# Mutating a nanobody against an anti-anti-sigma regulatory factor

The target is an anti-anti-sigma regulatory factor from Sphaerisporangium, possibly a single domain of it.

Target sequence: MTSMVVSSRFVVIGLRGHLGPSTYSALKERLAWALALMLPPRIIVDVSELASARTEGVTVLRNGTDHARAAGGLLLVCGNAAVLGSAEEGGPLDVRSTMGEAIREIALHGGDQGSGQPSG

Starting nanobody, numbered sequentially along the chain: QVQLQESGGGLVQPGGSLRLSCAASGLTSSFYAMSWYRQAPGKERELVATTLSRGDFTQYADSVKGRFTISRDNAKNTVSLQMNSLKPEDTAVYYCNLRAFGGSDLYDYWGQGTQVTVSS

This is the structural model for those sequences.
Amino acid sequence: MTSMVVSSRFVVIGLRGHLGPSTYSALKERLAWALALMLPPRIIVDVSELASARTEGVTVLRNGTDHARAAGGLLLVCGNAAVLGSAEEGGPLDVRSTMGEAIREIALHGGDQGSGQPSG
Amino acid sequence: QVQLQESGGGLVQPGGSLRLSCAASGLTSSFYAMSWYRQAPGKERELVATTLSRGDFTQYADSVKGRFTISRDNAKNTVSLQMNSLKPEDTAVYYCNLRAFGGSDLYDYWGQGTQVTVSS
């Protein structure tokens, strides 16, 4: 698992190997950190090197996605989202095919709300 | 149920120091992010500092780097913010935030806020 902060614009979390019991704690910790790092949250989870994912791991990503949206931001999943078993665009996960598409989406949505005011 | 107990706010002269504390009770997870946010009159809420309960992930807003230090006491699930060289622009309500997964669910808790006033 890797992470990179891109100049206060967004955070990238790269997932590799298997998302399962041995990696849930690391994912949870990294998402909690990323959701707190900037307001509104602007997060990309890259699954292009992920080989498999179990249901709890996918649920963690979904709840992170919902939380980011509730805070006026975005959490986008990019890469081979079929490994997550729920690749629907517009569903509980916000999926884009490539990192480039995810970055473009963040640029269109993210920077206007730098004040930290919650939506809703 | 998680509860956050904030303390340490008050009135201080420019150049002075204060130490805020936020204690969490009722936690069922050993993984969480604790953060301090602030909201000045007429301004939007902004992140001040964030840290994880474990690991070396700590971040500060540029406006407070070198003056503020976030620290944690894991035995008491307490995060403190040492604020040195205080300036009038640090006047704000300071909020403690805790973000954690319980199982796969994400929980987001806010304190009631504590007033910090820096005036001559």
């Amino acid at each position: 698992m890797t992470s990179m902060v891109v100049s206060s614009r967004f955070v990238v979390i790269g997932l590799r190997g298997h998302l399962g019991p041995s990696t849930y704690s690391a994912l949870k910790e990294r998402l909690a950190w990323a959701l707190a790092l900037m307001l509104p949250p602007r997060i990309i989870v890259d699954v292009s090197e992920l080989a498999s994912a179990r249901t709890e791991g996918v649920t963690v990503l979904r709840n992170g996605t919902d939380h980011a949206r509730a805070a006026g931001g975005l959490l986008l999943v990019c890469g081979n989202a079929a490994v997550l078993g729920s690749a629907e665009e517009g569903g509980p996960l916000d999926v884009r095919s490539t990192m480039g598409e995810a970055i473009r989406e963040i640029a269109l949505h993210g920077g206007d709300q730098g004040s930290g005011q919650p939506s809703g | 149920q998680v509860q956050l107990q904030e303390s340490g706010g008050g009135l201080v002269q420019p150049g002075g120091s204060l130490r805020l504390s936020c204690a969490a009770s009722g936690l069922t997870s050993s993984f969480y992010a604790m953060s301090w946010y602030r909201q000045a009159p007429g301004k939007e809420r902004e992140l001040v500092a964030t840290t994880l309960s474990r690991g070396d992930f700590t971040q500060y807003a540029d406006s407070v780097k070198g003056r503020f230090t976030i620290s944690r006491d894991n035995a008491k699930n307490t995060v403190s913010l040492q604020m040195n060289s205080l300036k009038p622009e640090d006047t704000a309500v300071y909020y403690c935030n805790l973000r954690a997964f319980g199982g796969s669910d994400l929980y987001d808790y806010w304190g009631q806020g504590t007033q910090v006033t820096v005036s001559s």

All structures and binding effects here are computed predictions, not laboratory measurements.

## 1. What does F31Y+R99S do?

Prediction: Predicted affinity falls sharply. In the starting nanobody, CDR1's F31 rests against target S25 and E29, while CDR3's R99 lies along target L35 and A36 and hydrogen-bonds to the L35 backbone. The variant cannot be placed reliably. Serine is probably too short to replace arginine, though the tyrosine may also contribute.

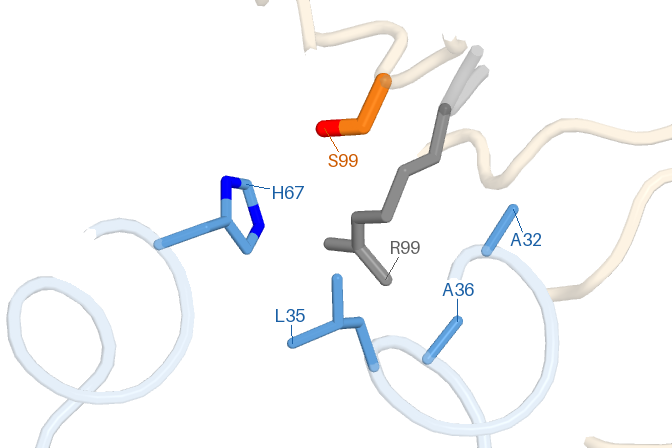
R99S beside target A32, L35, A36 and H67, with the old side chain gray, the new one orange and target residues blue. Dashes in these pictures mark polar contacts in a single prediction; the text follows the consensus of the predictions, so the two can differ.

## 2. How does F101R+D108G fare?

Prediction: The result is a large predicted loss, with no dependable binding geometry. In CDR3, F101 sits against target K28, L31 and V60, and D108 hydrogen-bonds to target H67. Arginine would bring charge to a largely nonpolar patch, and glycine removes the side chain facing H67. Either could be responsible.

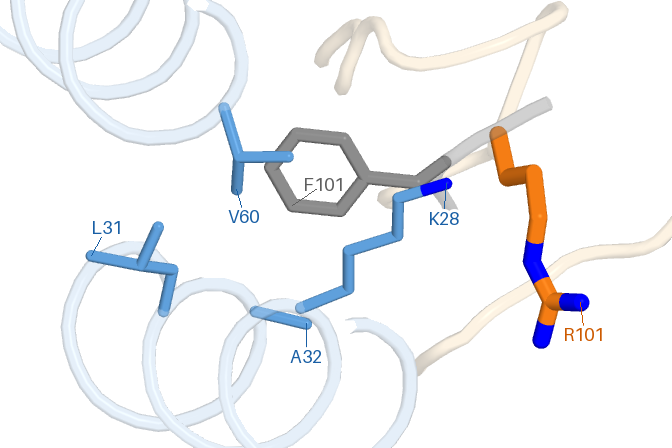
F101R near target K28, L31, A32 and V60.

## 3. What happens with L106P?

Prediction: Predicted affinity falls. CDR3's L106 leans on target H67, and with proline the docking becomes uncertain. Proline restricts the backbone, which may not suit the loop in this sequence.

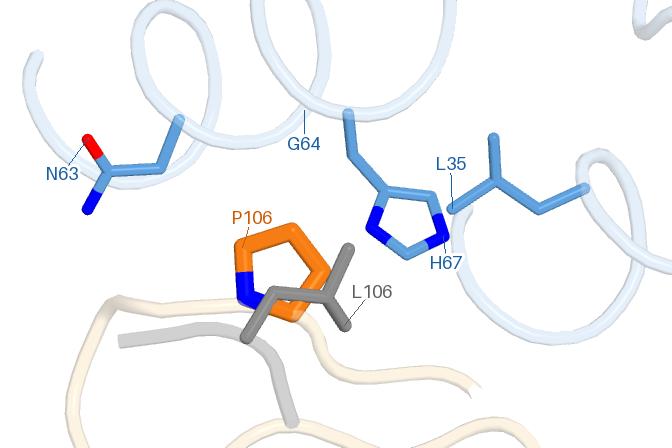
L106P near target L35, N63, G64 and H67.

## 4. What is the effect of R99I+S104T?

Prediction: This CDR3 pair gives a predicted gain and becomes the best design so far. I99 gives up arginine's hydrogen bond but covers target A32 as well as L35 and A36, a nonpolar helix surface suited to isoleucine. T104 keeps serine's contact with target T59 and backbone hydrogen bond to N63, and also reaches E56 and V60. Binder L106 now meets target L35. Closer packing probably helps, but the credit cannot be divided.

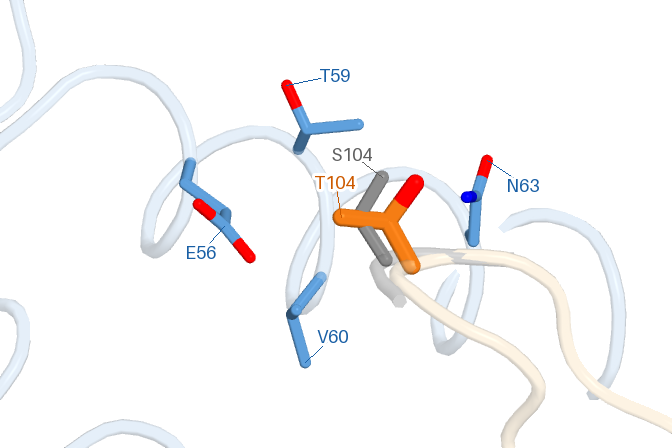
S104T among target E56, T59, V60 and N63.

## 5. What follows from S35Y+I99M?

Prediction: A predicted loss follows. CDR1's S35 only grazes target A36, whereas Y35 presses against it and hydrogen-bonds to the target backbone at A32 and W33. M99 keeps isoleucine's contacts and adds target H67. However, binder F31, A33 and Q59 lose touch with target E29, A32 and L37, respectively, suggesting that the new side chains shift the fit.

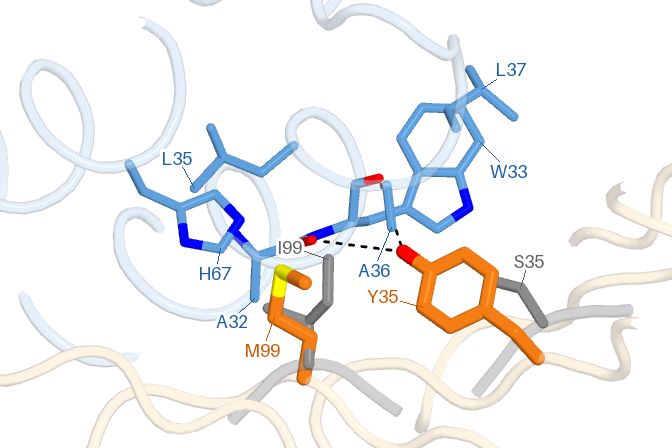
I99M and S35Y with target A32, W33, L35, A36 and H67.

## 6. What does L106P do alongside I99 and T104?

Prediction: Predicted affinity rises, and the proline is carried forward. P106 retains leucine's contacts with target L35 and H67 and adds N63. Binder F101 now reaches target A32, and T104 gains a further hydrogen bond to N63. The same mutation gives a predicted loss in step 3, so its value depends on R99I, S104T or both. It may stiffen a loop shape that those mutations allow.

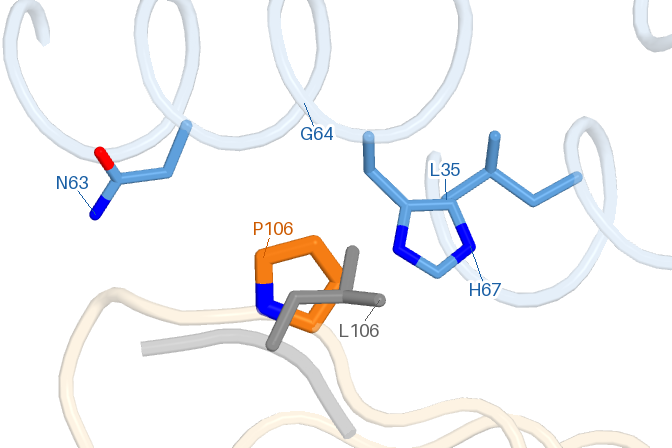
L106P beside target L35, N63, G64 and H67.

## 7. What does A33K change?

Prediction: Predicted affinity drops steeply. CDR1's small A33 sits against target A32, and the lysine variant has no convincing bound arrangement. Burying a charge against this nonpolar part of the helix is probably costly.

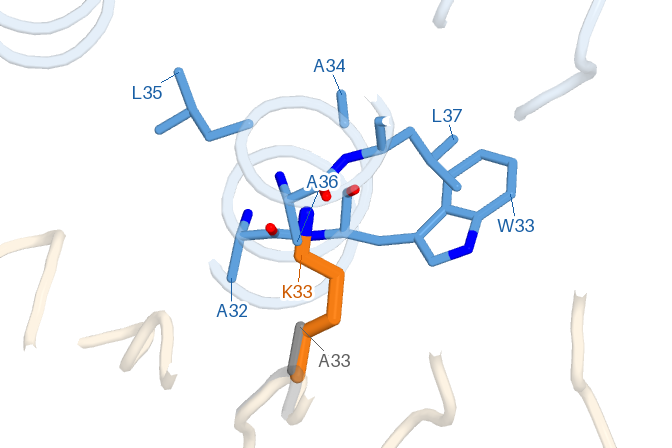
A33K overlaid on the earlier design's pose, near target A32, W33 and A36.

## 8. How does S35V+I99A turn out?

Prediction: The predicted loss is large, and the complex is unresolved. Binder S35 has little contact with target A36, but I99 spans target A32, L35 and A36. Alanine likely leaves a gap that the nearby valine cannot fill, although neither mutation is tested alone.

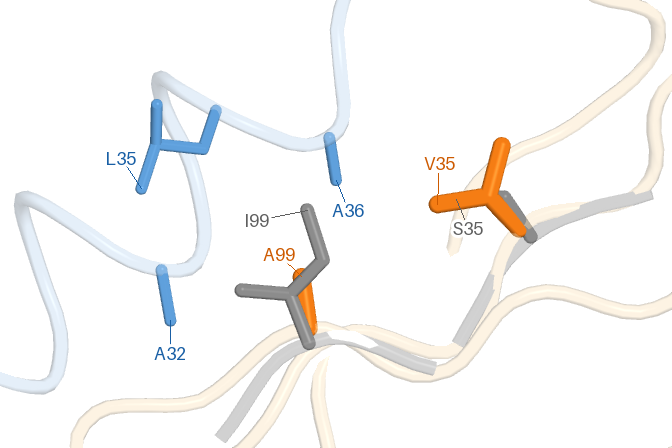
I99A and S35V overlaid on the earlier design's pose, near target A32, L35 and A36.

## 9. What comes of L52I+I99Q?

Prediction: Predicted affinity falls a long way, leaving the nanobody's position uncertain. CDR2's L52 lies against target W33, and isoleucine branches differently. Glutamine at binder position 99 would put a polar amide over target A32, L35 and A36. That seems the greater mismatch, but the effects are not separated.

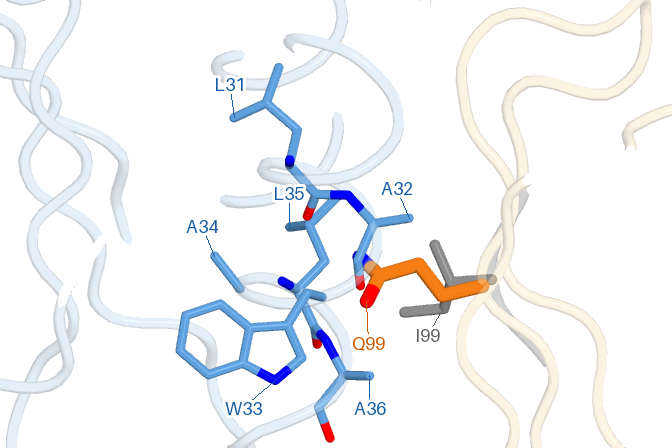
I99Q overlaid on the earlier design's pose, near target A32, L35 and A36.

## 10. What does A33L+L52N do?

Prediction: Predicted affinity is essentially unchanged, and neither mutation is kept. Binder L33 touches target A32 as alanine does, while N52 loses leucine's hold on target W33. Binder F31 also leaves target S25, and framework Y37 loses a hydrogen bond to the target M38 backbone. The contacts do not explain why this costs so little. Still, leucine's fit suggests that lysine's problem in step 7 is more than size.

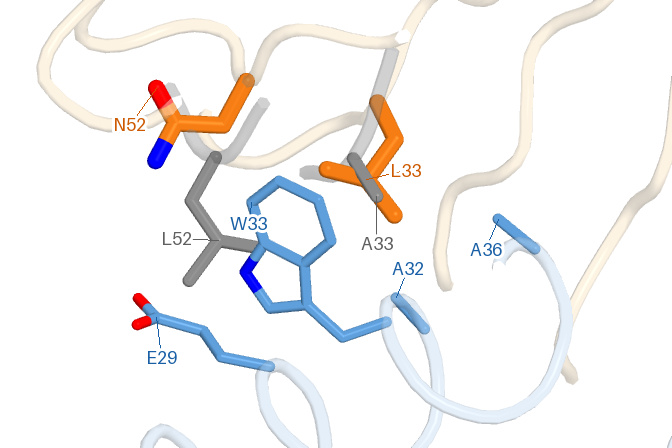
A33L and L52N near target E29, A32, W33 and A36.

## 11. What happens with F101Y?

Prediction: This single mutation brings a large predicted loss. Binder F101 nestles among target K28, L31, A32 and V60, and the tyrosine variant finds no reliable placement. Only a hydroxyl is added, so the site may lack room or a hydrogen-bond partner for it.

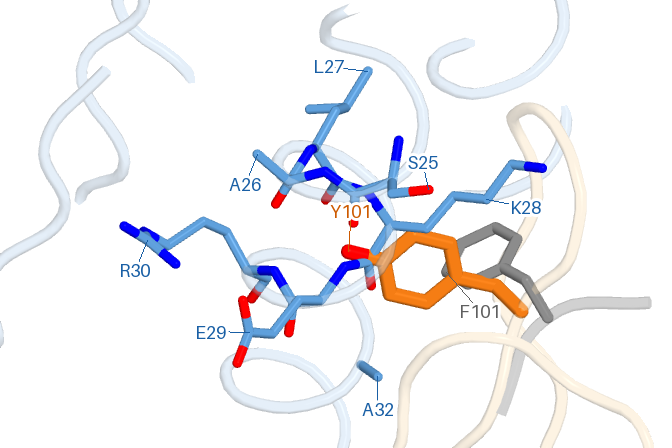
F101Y overlaid on the earlier design's pose, near target K28, E29 and A32.

## 12. How does I99K+T104S fare?

Prediction: Predicted affinity falls heavily, and no clear binding mode emerges. Lysine puts a charge where binder I99 covers target A32, L35 and A36. Serine removes a methyl from binder T104, which touches target T59 and V60 and hydrogen-bonds to N63. Both may weaken packing. Charge alone is an incomplete explanation, since the starting design accommodates R99.

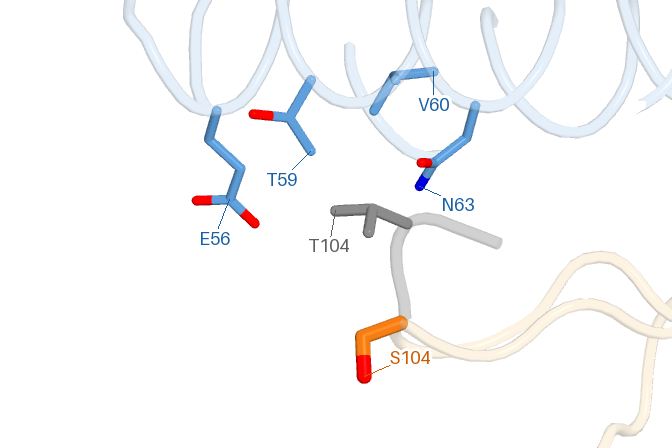
T104S near target E56, T59, V60 and N63.

## 13. What is the effect of A33K+F57Y?

Prediction: A large predicted loss results, without a trustworthy model of the complex. Lysine replaces the alanine facing target A32, and tyrosine replaces CDR2's F57 against target W33. A33K does similar damage alone in step 7, so little can be learned about F57Y.

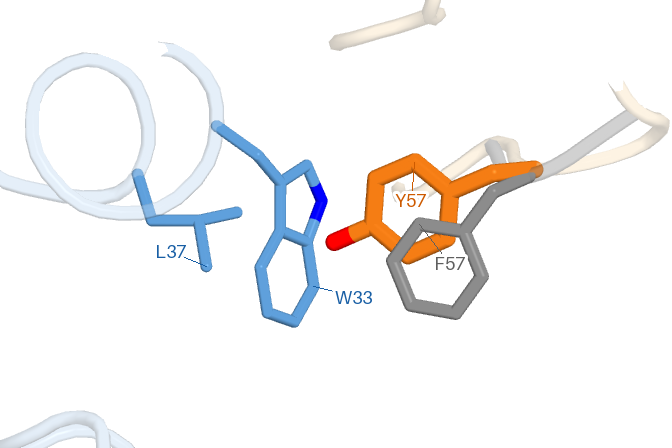
F57Y overlaid on the earlier design's pose, near target W33 and L37.

## 14. What follows from I99F+P106S?

Prediction: Predicted affinity is much lower, and the docking is ambiguous. Binder I99 and P106 both touch target L35, with P106 also meeting N63 and H67. Phenylalanine may be too bulky at 99, while serine may loosen CDR3 and reduce its nonpolar contact.

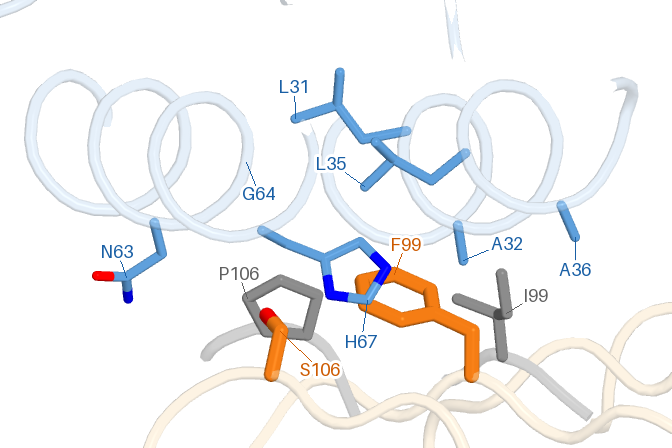
I99F and P106S near target A32, L35, A36, N63 and H67.

## 15. What does R54T+F101L change?

Prediction: The pair produces a large predicted loss and no settled binding position. CDR2's R54 forms a salt bridge with target E29, which threonine cannot make. Leucine is nonpolar but lacks the flat ring that binder F101 sets against target K28, L31, A32 and V60. Either change could account for the result.

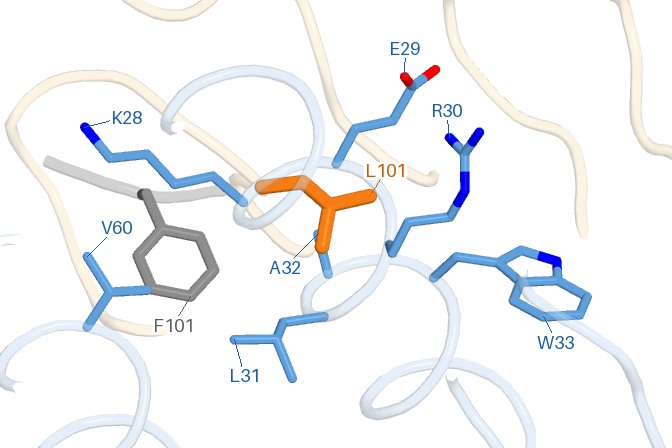
F101L overlaid on the earlier design's pose, near target K28, L31, A32 and V60.

## 16. How does F31E+F57R turn out?

Prediction: Predicted affinity rises, making this the best design so far. Binder E31 keeps phenylalanine's contacts with target S25 and E29, adds a hydrogen bond to S25 and reaches K28. R57 merely brushes target M4 and W33, where F57 rested on W33. CDR2's S53 also gains a hydrogen bond to target E29. Glutamate plausibly suits the serine and positively charged lysine, though its contribution is not isolated.

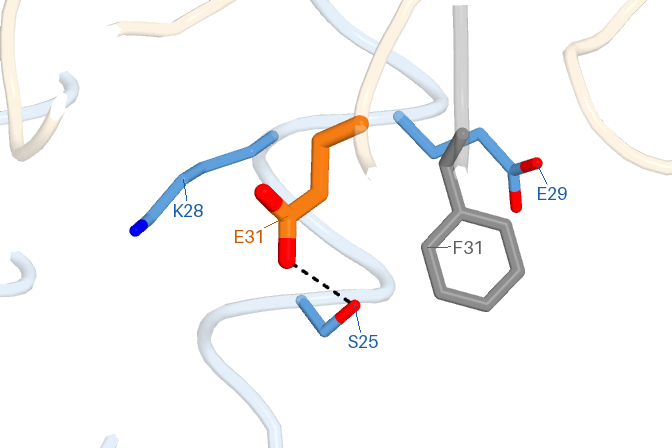
F31E beside target S25, K28 and E29.

## 17. What happens with F101N?

Prediction: Predicted affinity drops sharply, and the interface is no longer well defined. Small, polar asparagine probably cannot replace the ring against target K28, L31, A32 and V60. Together with step 11, this suggests that the site demands both the shape and the nonpolar character of phenylalanine.

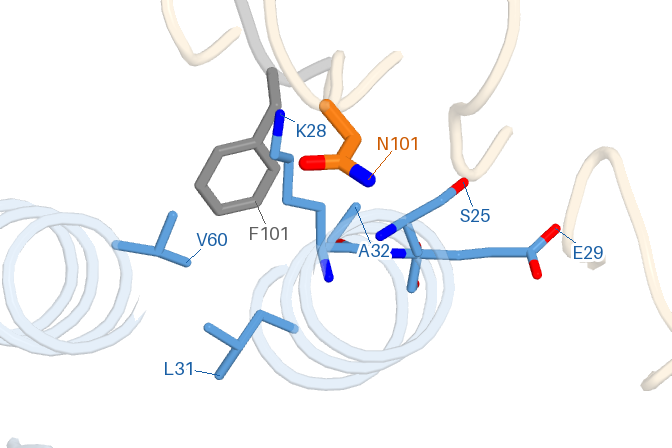
F101N overlaid on the earlier design's pose, near target K28, L31, A32 and V60.

## 18. What does D105R+D108N do?

Prediction: These CDR3 mutations give a predicted gain and are kept. R105 lies against target N63 in place of aspartate's hydrogen bond, and N108 just skims target H67, as D108 does by this stage. The contacts offer no clear explanation. Making the loop less negative may help near acidic target residues such as D66.

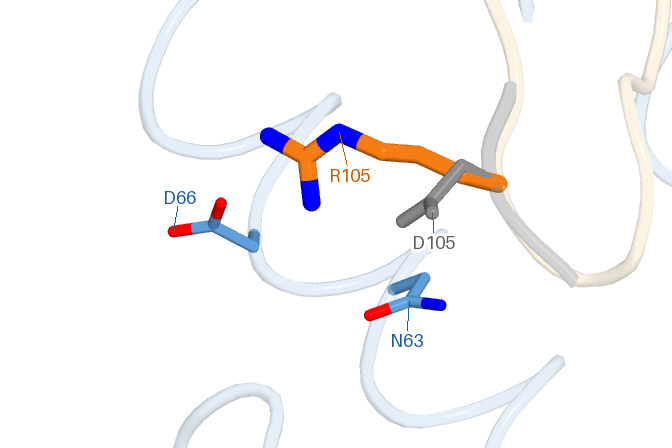
D105R near target N63 and D66.

## What does this target want from a binder?

The best design overall comes from step 18 and carries F31E+F57R+R99I+S104T+D105R+L106P+D108N. Its predicted affinity is far above the starting design's, and its interface is modelled with confidence.

Final sequence: QVQLQESGGGLVQPGGSLRLSCAASGLTSSEYAMSWYRQAPGKERELVATTLSRGDRTQYADSVKGRFTISRDNAKNTVSLQMNSLKPEDTAVYYCNLIAFGGTRPYNYWGQGTQVTVSS

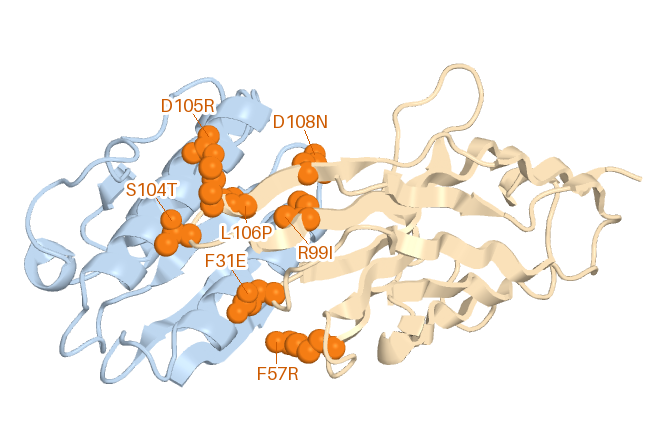
The final complex, with the target pale blue, the nanobody pale orange and side chains that differ from the start as orange spheres.

The predictions favor a closely fitted, nonpolar CDR3 against the target's helices. Binder position 101 prefers phenylalanine against target K28, L31, A32 and V60. Isoleucine at 99 suits target A32, L35 and A36, although every mutation there comes paired with another. Threonine at 104 combines packing on target T59 and V60 with hydrogen bonds to N63. With I99 and T104 present, proline is favored at 106.

Around this core, the predictions favor polar partners for polar target residues: binder E31 for target S25, S53 and R54 for target E29, and D56 for a salt bridge with target R30. Binder A33, T50, L52, R57 and Q59 gather around target W33, while framework Y37, L47 and W110 cover target L37 to L39. Several of these positions are never varied, so their importance is inferred from the model alone.

The clearest things to avoid are tyrosine or asparagine at binder position 101 and lysine at 33, each a large predicted loss on its own. Replacing I99 with smaller, bulkier or polar residues also looks risky. Added hydrogen bonds do not guarantee a predicted gain, and a mutation is best judged together with its neighbors.